Scientist: The target is a bacterial HicB family protein: MLKKYTLLYWQDGKWLVGRLRERSDVFSQGKTLSELESNIQEALSLMEDTDFENLPAGFKIKEMTVETQ
The starting antibody Fv is: VH: EVQLVESGGGLVKPGGSLRLSCAASGFTISEDIMHWVRQAPGKGLEWVSSILLSGILIYYADSVKGRFTISRDNSGNSLFLQMNSLRVEDTAVYYCARINDDDDDDDDLYGRINWGQGTLVTVSS VL: QSVLTQTPSASGTPGQRVTISCSGSRSLIGNHDIYWFQQFPGAAPQLLIYRNNKRPSGVPARFSGSKSDTSASLAISGLRSEDEAHYYCAAWLQSVLELVFGGGTKVTVL

Colleague: All structures and outcomes here come from computation, not from experimental measurement.

Scientist: Numbering each chain sequentially, what does light-chain Ser95Phe in CDR-L3 do?

Colleague: The starting design has no reliable placement on the target, so the serine has no known partners. Predicted binding is essentially unchanged. The placement stays uncertain, and the start remains the reference.

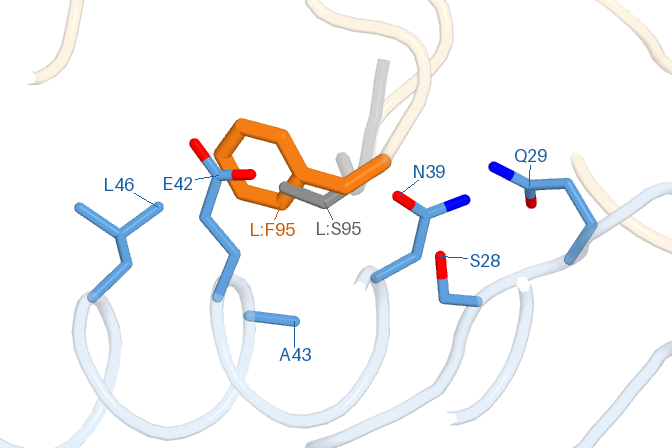
Light-chain Ser95Phe near target Ser28, Asn39 and Glu42, with the old side chain gray, the new one orange and target residues blue. Each close-up shows one of several predicted models, with close polar atoms joined by dashes; a bond that most other predictions lack is treated as absent in the text.

Scientist: What about light-chain Leu93Arg, in the same loop?

Colleague: The leucine's partners are likewise unknown. This substitution is predicted to boost binding and becomes the reference. The antibody now settles into a defined position, with arginine against Glu42 and Leu46 on a target helix. Its long, positively charged side chain probably suits that mixed acidic and hydrophobic patch, although no salt bridge appears.

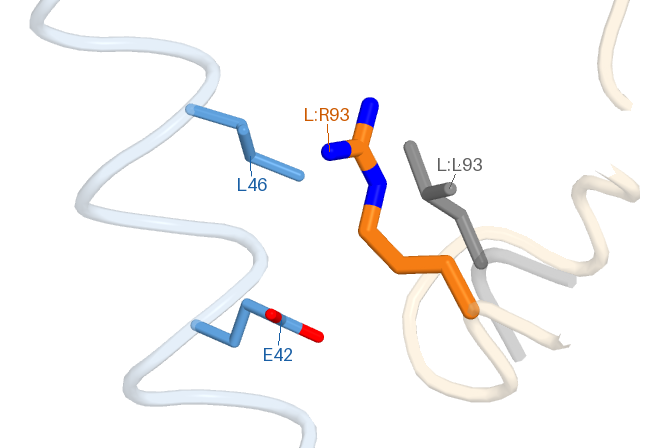
Light-chain Leu93Arg with target Glu42 and Leu46.

Scientist: And heavy-chain Ile56Phe/Leu109Val with light-chain Val96Ile?

Colleague: Ile56 in CDR-H2 touches target Trp10, Leu109 in CDR-H3 has no consistent partner, and Val96 rests against target Ala43 and Leu46. Together the substitutions are predicted to stabilize the complex, and all three join the reference. Ile96 keeps the same partners, neither Phe56 nor Val109 holds a lasting contact, and heavy-chain Glu31 leaves target Lys14. Isoleucine may fill the hydrophobic patch better, but no substitution can be credited individually.

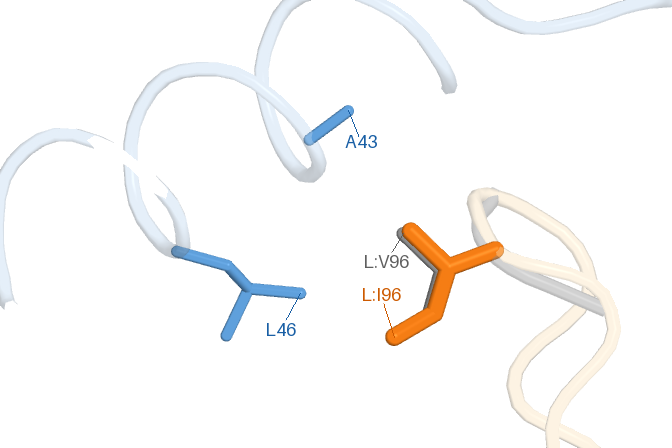
Light-chain Val96Ile with target Ala43 and Leu46.

Scientist: How does light-chain Ser95Gln fare?

Colleague: In the reference, the serine hydrogen-bonds to target Glu42, lies against it and Asn39, and bonds through its backbone to target Ser28. Glutamine is predicted to diminish binding sharply and is not kept. The antibody loses its defined position, perhaps because the longer side chain cannot reproduce serine's close-range bond.

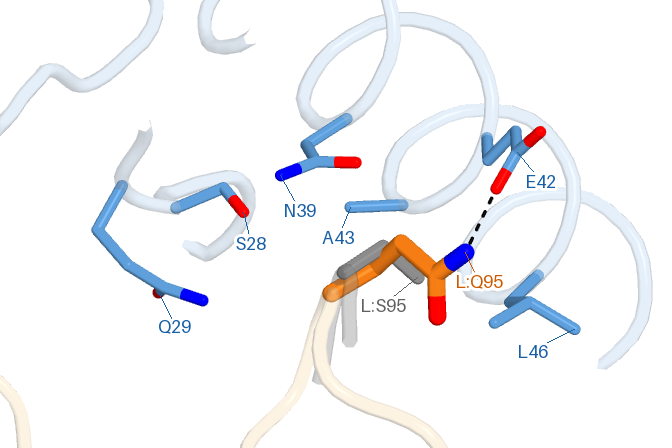
Light-chain Ser95Gln with target Ser28, Asn39 and Glu42.

Scientist: What happens with heavy-chain Leu52Thr/Leu53Gly/Tyr59Thr in CDR-H2?

Colleague: Leu52 sits against target Trp15 and Gln29, while Leu53 has no regular partner. Tyr59 leans on target Phe27 and hydrogen-bonds to its backbone and to Gln29. This step is predicted to destabilize the complex severely, so the reference stands. No dependable arrangement emerges. Shrinking all three probably removes coverage of the target's strands, though their effects cannot be separated.

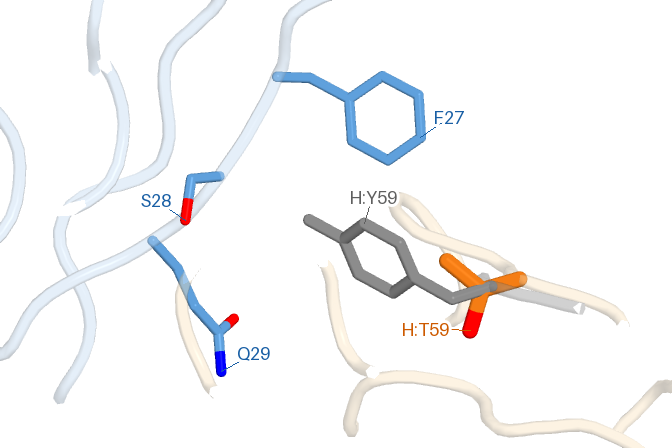
Heavy-chain Tyr59Thr with target Phe27, Ser28 and Gln29.

Scientist: Suppose the substitution is light-chain Arg93Lys.

Colleague: Arginine lies along target Glu42 and Leu46. A large loss of binding is predicted, and arginine stays. With lysine the placement becomes uncertain, which suggests that positive charge is insufficient and that arginine's reach or flat guanidinium group matters.

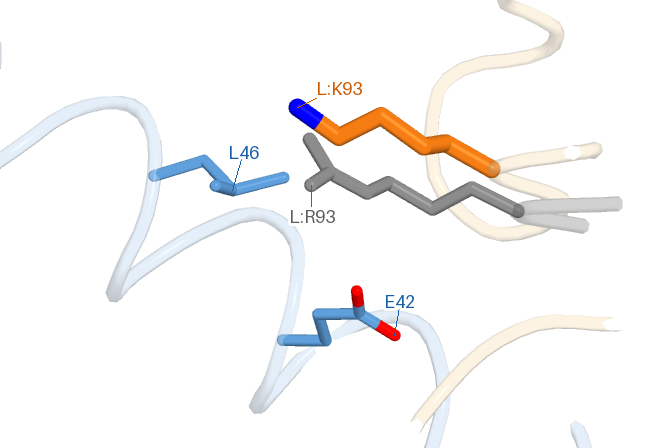
Light-chain Arg93Lys with target Glu42 and Leu46.

Scientist: And heavy-chain Leu53Trp/Tyr59Gln with light-chain Gln94Asn?

Colleague: Leu53 has no fixed partner, Tyr59 engages target Phe27 and Gln29, and the Gln94 backbone hydrogen-bonds to that same Gln29. The combination is predicted to diminish binding greatly and is dropped. The model cannot place the antibody reliably. Losing the tyrosine's ring and hydroxyl is one plausible cause, but either other substitution could contribute.

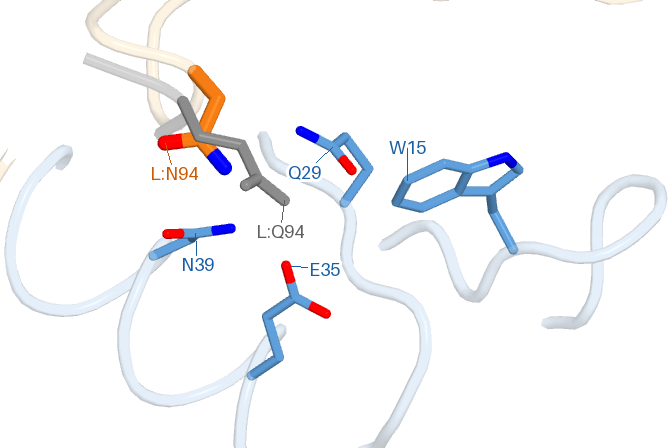
Light-chain Gln94Asn with target Trp15, Gln29, Glu35 and Asn39.

Scientist: What does light-chain Leu97Phe do?

Colleague: This CDR-L3 leucine touches target Gln29. Phenylalanine is predicted to destabilize the complex strongly, so leucine remains. No clear binding position survives. A rigid ring may fit poorly where both antibody chains converge on Gln29.

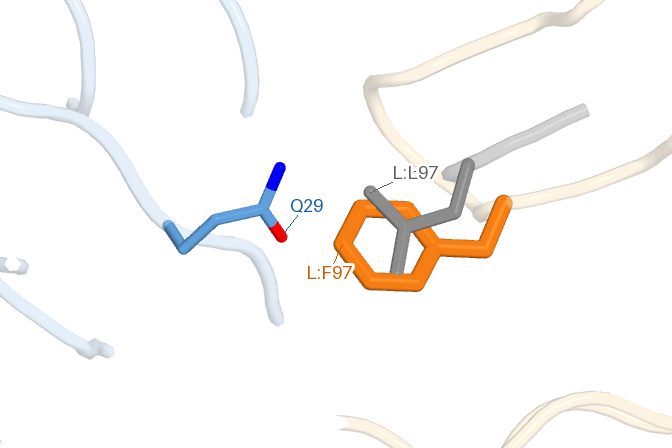
Light-chain Leu97Phe with target Gln29.

Scientist: How about heavy-chain Leu57Phe?

Colleague: This CDR-H2 leucine spans Val17, Phe27, Ser28 and Gln29 on the target's strands. The substitution is predicted to diminish binding, leaving the reference as it is. The ring keeps the first three partners and reaches target Gly18, but loses Gln29. Its extra bulk may sit less comfortably on this surface.

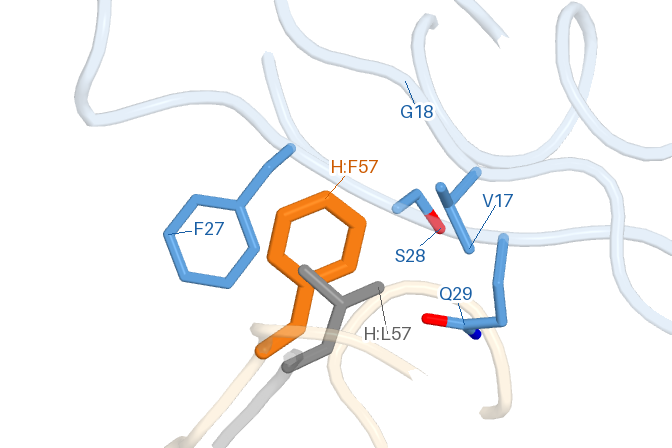
Heavy-chain Leu57Phe with target Val17, Gly18, Phe27, Ser28 and Gln29.

Scientist: And heavy-chain Asp32Trp, in CDR-H1?

Colleague: The aspartate only grazes target Lys14. The complex is predicted to be much less stable, and the substitution is discarded. Tryptophan finds no lasting partner. Heavy-chain Phe56 gains contact with target Trp10, while heavy-chain Asp101 loses its salt bridge to Lys14. Replacing an acid with a bulky ring may disturb the surroundings of that lysine.

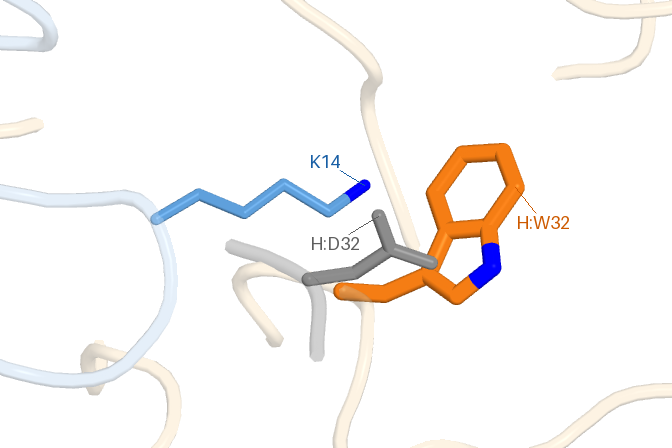
Heavy-chain Asp32Trp with target Lys14.

Scientist: What comes of heavy-chain Ile33Val/Tyr59Asp with light-chain Arg93Lys?

Colleague: On the target, Ile33 touches Trp15, Tyr59 engages Phe27 and Gln29, and Arg93 meets Glu42 and Leu46. This step is predicted to diminish binding steeply, so none is retained. The placement is unresolved. Arg93Lys has such an effect alone, so little can be concluded about the heavy-chain pair.

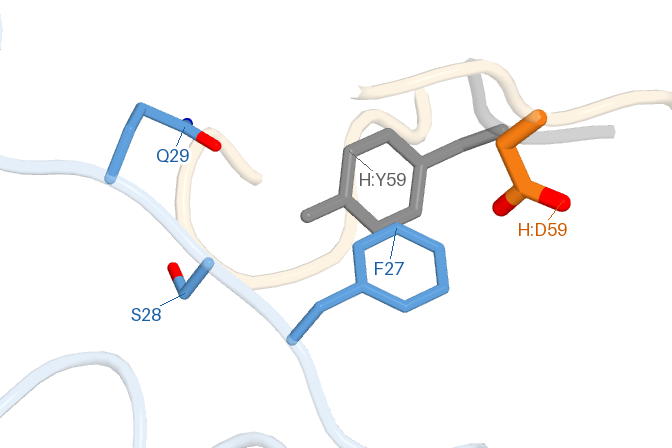
Heavy-chain Tyr59Asp with target Phe27, Ser28 and Gln29.

Scientist: What about heavy-chain Leu52Gln?

Colleague: Leucine lies against target Trp15 and Gln29. Glutamine is predicted to destabilize the complex substantially and is set aside. It still touches Trp15 and adds a hydrogen bond to Gln29. Light-chain Gln94 also reaches Trp15, but heavy-chain Ile33 loses it, and heavy-chain Asp62 comes near the like charge of target Glu53. The new bond apparently cannot offset poorer hydrophobic packing and possible repulsion.

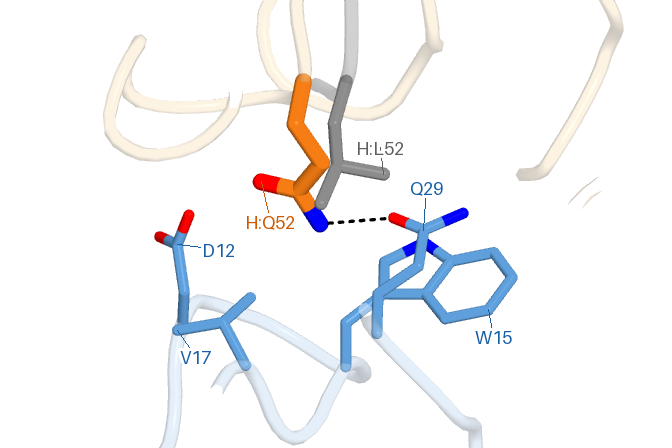
Heavy-chain Leu52Gln with target Trp15, Val17 and Gln29.

Scientist: And heavy-chain Leu57His with light-chain Arg93His/Leu97Tyr?

Colleague: Leu57 covers target Val17 and Phe27 through Gln29, Arg93 meets target Glu42 and Leu46, and Leu97 touches Gln29. Predicted binding falls a long way, and the reference holds. No trustworthy arrangement remains. Rings may suit these sites poorly, as phenylalanine at 57 and 97 suggests, but the blame cannot be apportioned.

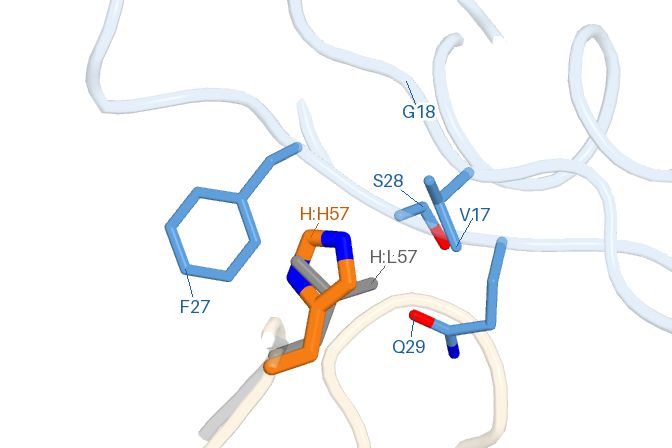
Heavy-chain Leu57His with target Val17, Phe27, Ser28 and Gln29.

Scientist: How does heavy-chain Ser54Asp/Asp101Leu with light-chain Arg93Ser turn out?

Colleague: Ser54 hydrogen-bonds to target Asp12. Asp101 in CDR-H3 forms a salt bridge with target Lys14, touches and hydrogen-bonds to Trp15, and bonds through its backbone to Lys31. Arg93 lies on the target helix. The trio is predicted to destabilize the complex heavily and is not adopted. The position becomes uncertain. An acid facing Asp12, the removed polar bonds or the missing arginine could each be responsible.

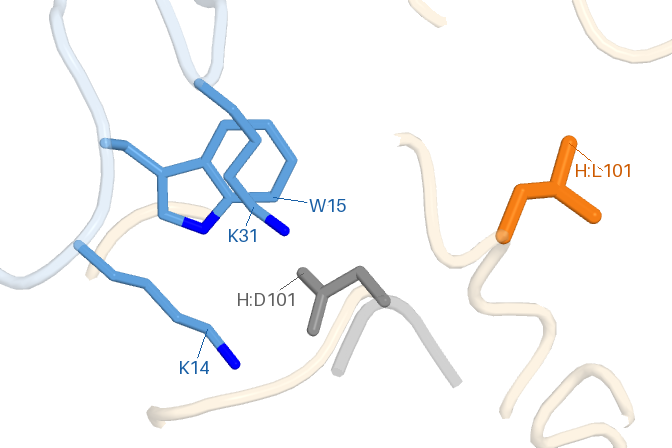
Heavy-chain Asp101Leu, laid onto the reference's pose, with target Lys14, Trp15 and Lys31.

Scientist: And light-chain Arg93His by itself?

Colleague: Arginine again starts against target Glu42 and Leu46. Histidine is predicted to diminish binding drastically, so arginine stays. The antibody has no settled placement. Shorter and mostly uncharged, histidine probably cannot span the patch, and it could alone explain the earlier combination containing it.

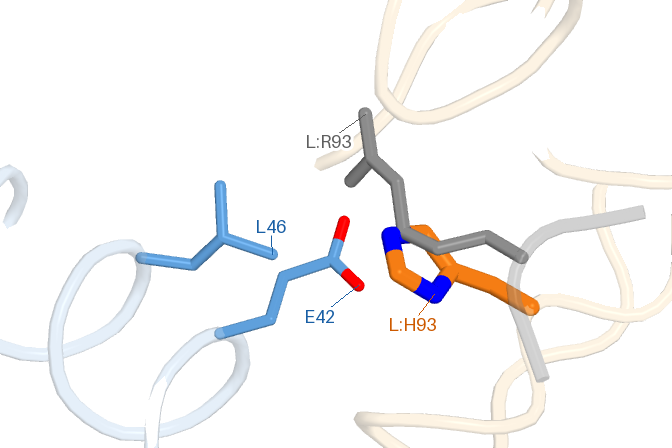
Light-chain Arg93His with target Glu42 and Leu46.

Scientist: What does heavy-chain Leu57Pro do?

Colleague: The leucine touches target Val17, Phe27, Ser28 and Gln29. Proline is predicted to boost binding greatly and enters the reference. It keeps only Val17 and Phe27, but its neighbors gain: heavy-chain Phe56 meets target Trp10, Leu53 reaches target Asp12, and the Ser54 backbone hydrogen-bonds to Asp12. Heavy-chain Asp101 loses its salt bridge to target Lys14. Compact, rigid proline may shape CDR-H2 to fit the strands more closely than leucine or phenylalanine allows.

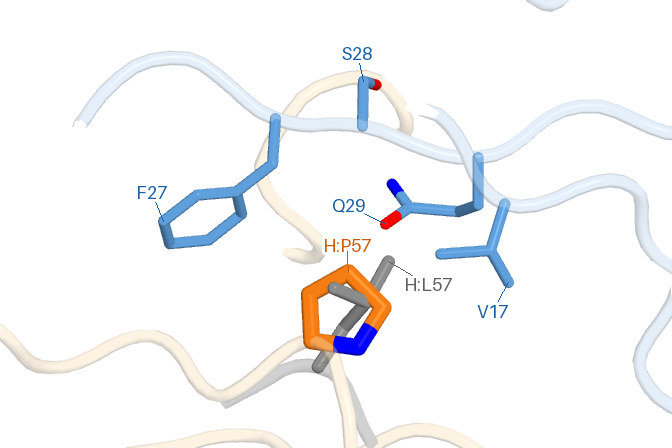
Heavy-chain Leu57Pro with target Val17, Phe27, Ser28 and Gln29.

Scientist: Which design is best overall?

Colleague: The one carrying heavy-chain Ile56Phe/Leu57Pro/Leu109Val and light-chain Leu93Arg/Val96Ile. It has a confidently modelled interface and is predicted to bind far better than the start.
Its sequence is: VH: EVQLVESGGGLVKPGGSLRLSCAASGFTISEDIMHWVRQAPGKGLEWVSSILLSGFPIYYADSVKGRFTISRDNSGNSLFLQMNSLRVEDTAVYYCARINDDDDDDDDVYGRINWGQGTLVTVSS VL: QSVLTQTPSASGTPGQRVTISCSGSRSLIGNHDIYWFQQFPGAAPQLLIYRNNKRPSGVPARFSGSKSDTSASLAISGLRSEDEAHYYCAAWRQSILELVFGGGTKVTVL

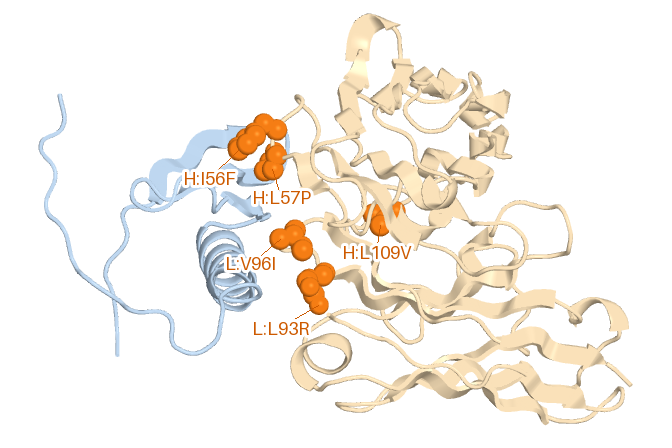
The whole final complex, with the target pale blue, the binder pale orange and side chains that differ from the start as orange spheres.

Scientist: So what does this target want from a binder?

Colleague: On its strands, the predictions favor hydrophobic coverage from the heavy chain: Ile33 and Leu52 against target Trp15, and compact Pro57 against Val17 and Phe27. Beside it, Phe56 spreads across target Trp10, Val17, Arg19 and Phe27. Tyr59 supplies a ring and hydrogen bonds at target Phe27 and Gln29, though it is never varied alone. At the nearby loop, heavy-chain Ser54 bonds to target Asp12, and heavy-chain Asp102 now pairs with Lys14.

On the helix, they favor light-chain Arg93 at target Glu42 and Leu46, small polar Ser95 bonding to Glu42, and aliphatic Ile96 against Ala43 and Leu46. Light-chain Gln94 and Leu97 hold target Gln29.

They argue against lysine or histidine at light-chain 93, glutamine at light-chain 95 or heavy-chain 52, and bulky aromatic rings at light-chain 97 or heavy-chain 32 and 57.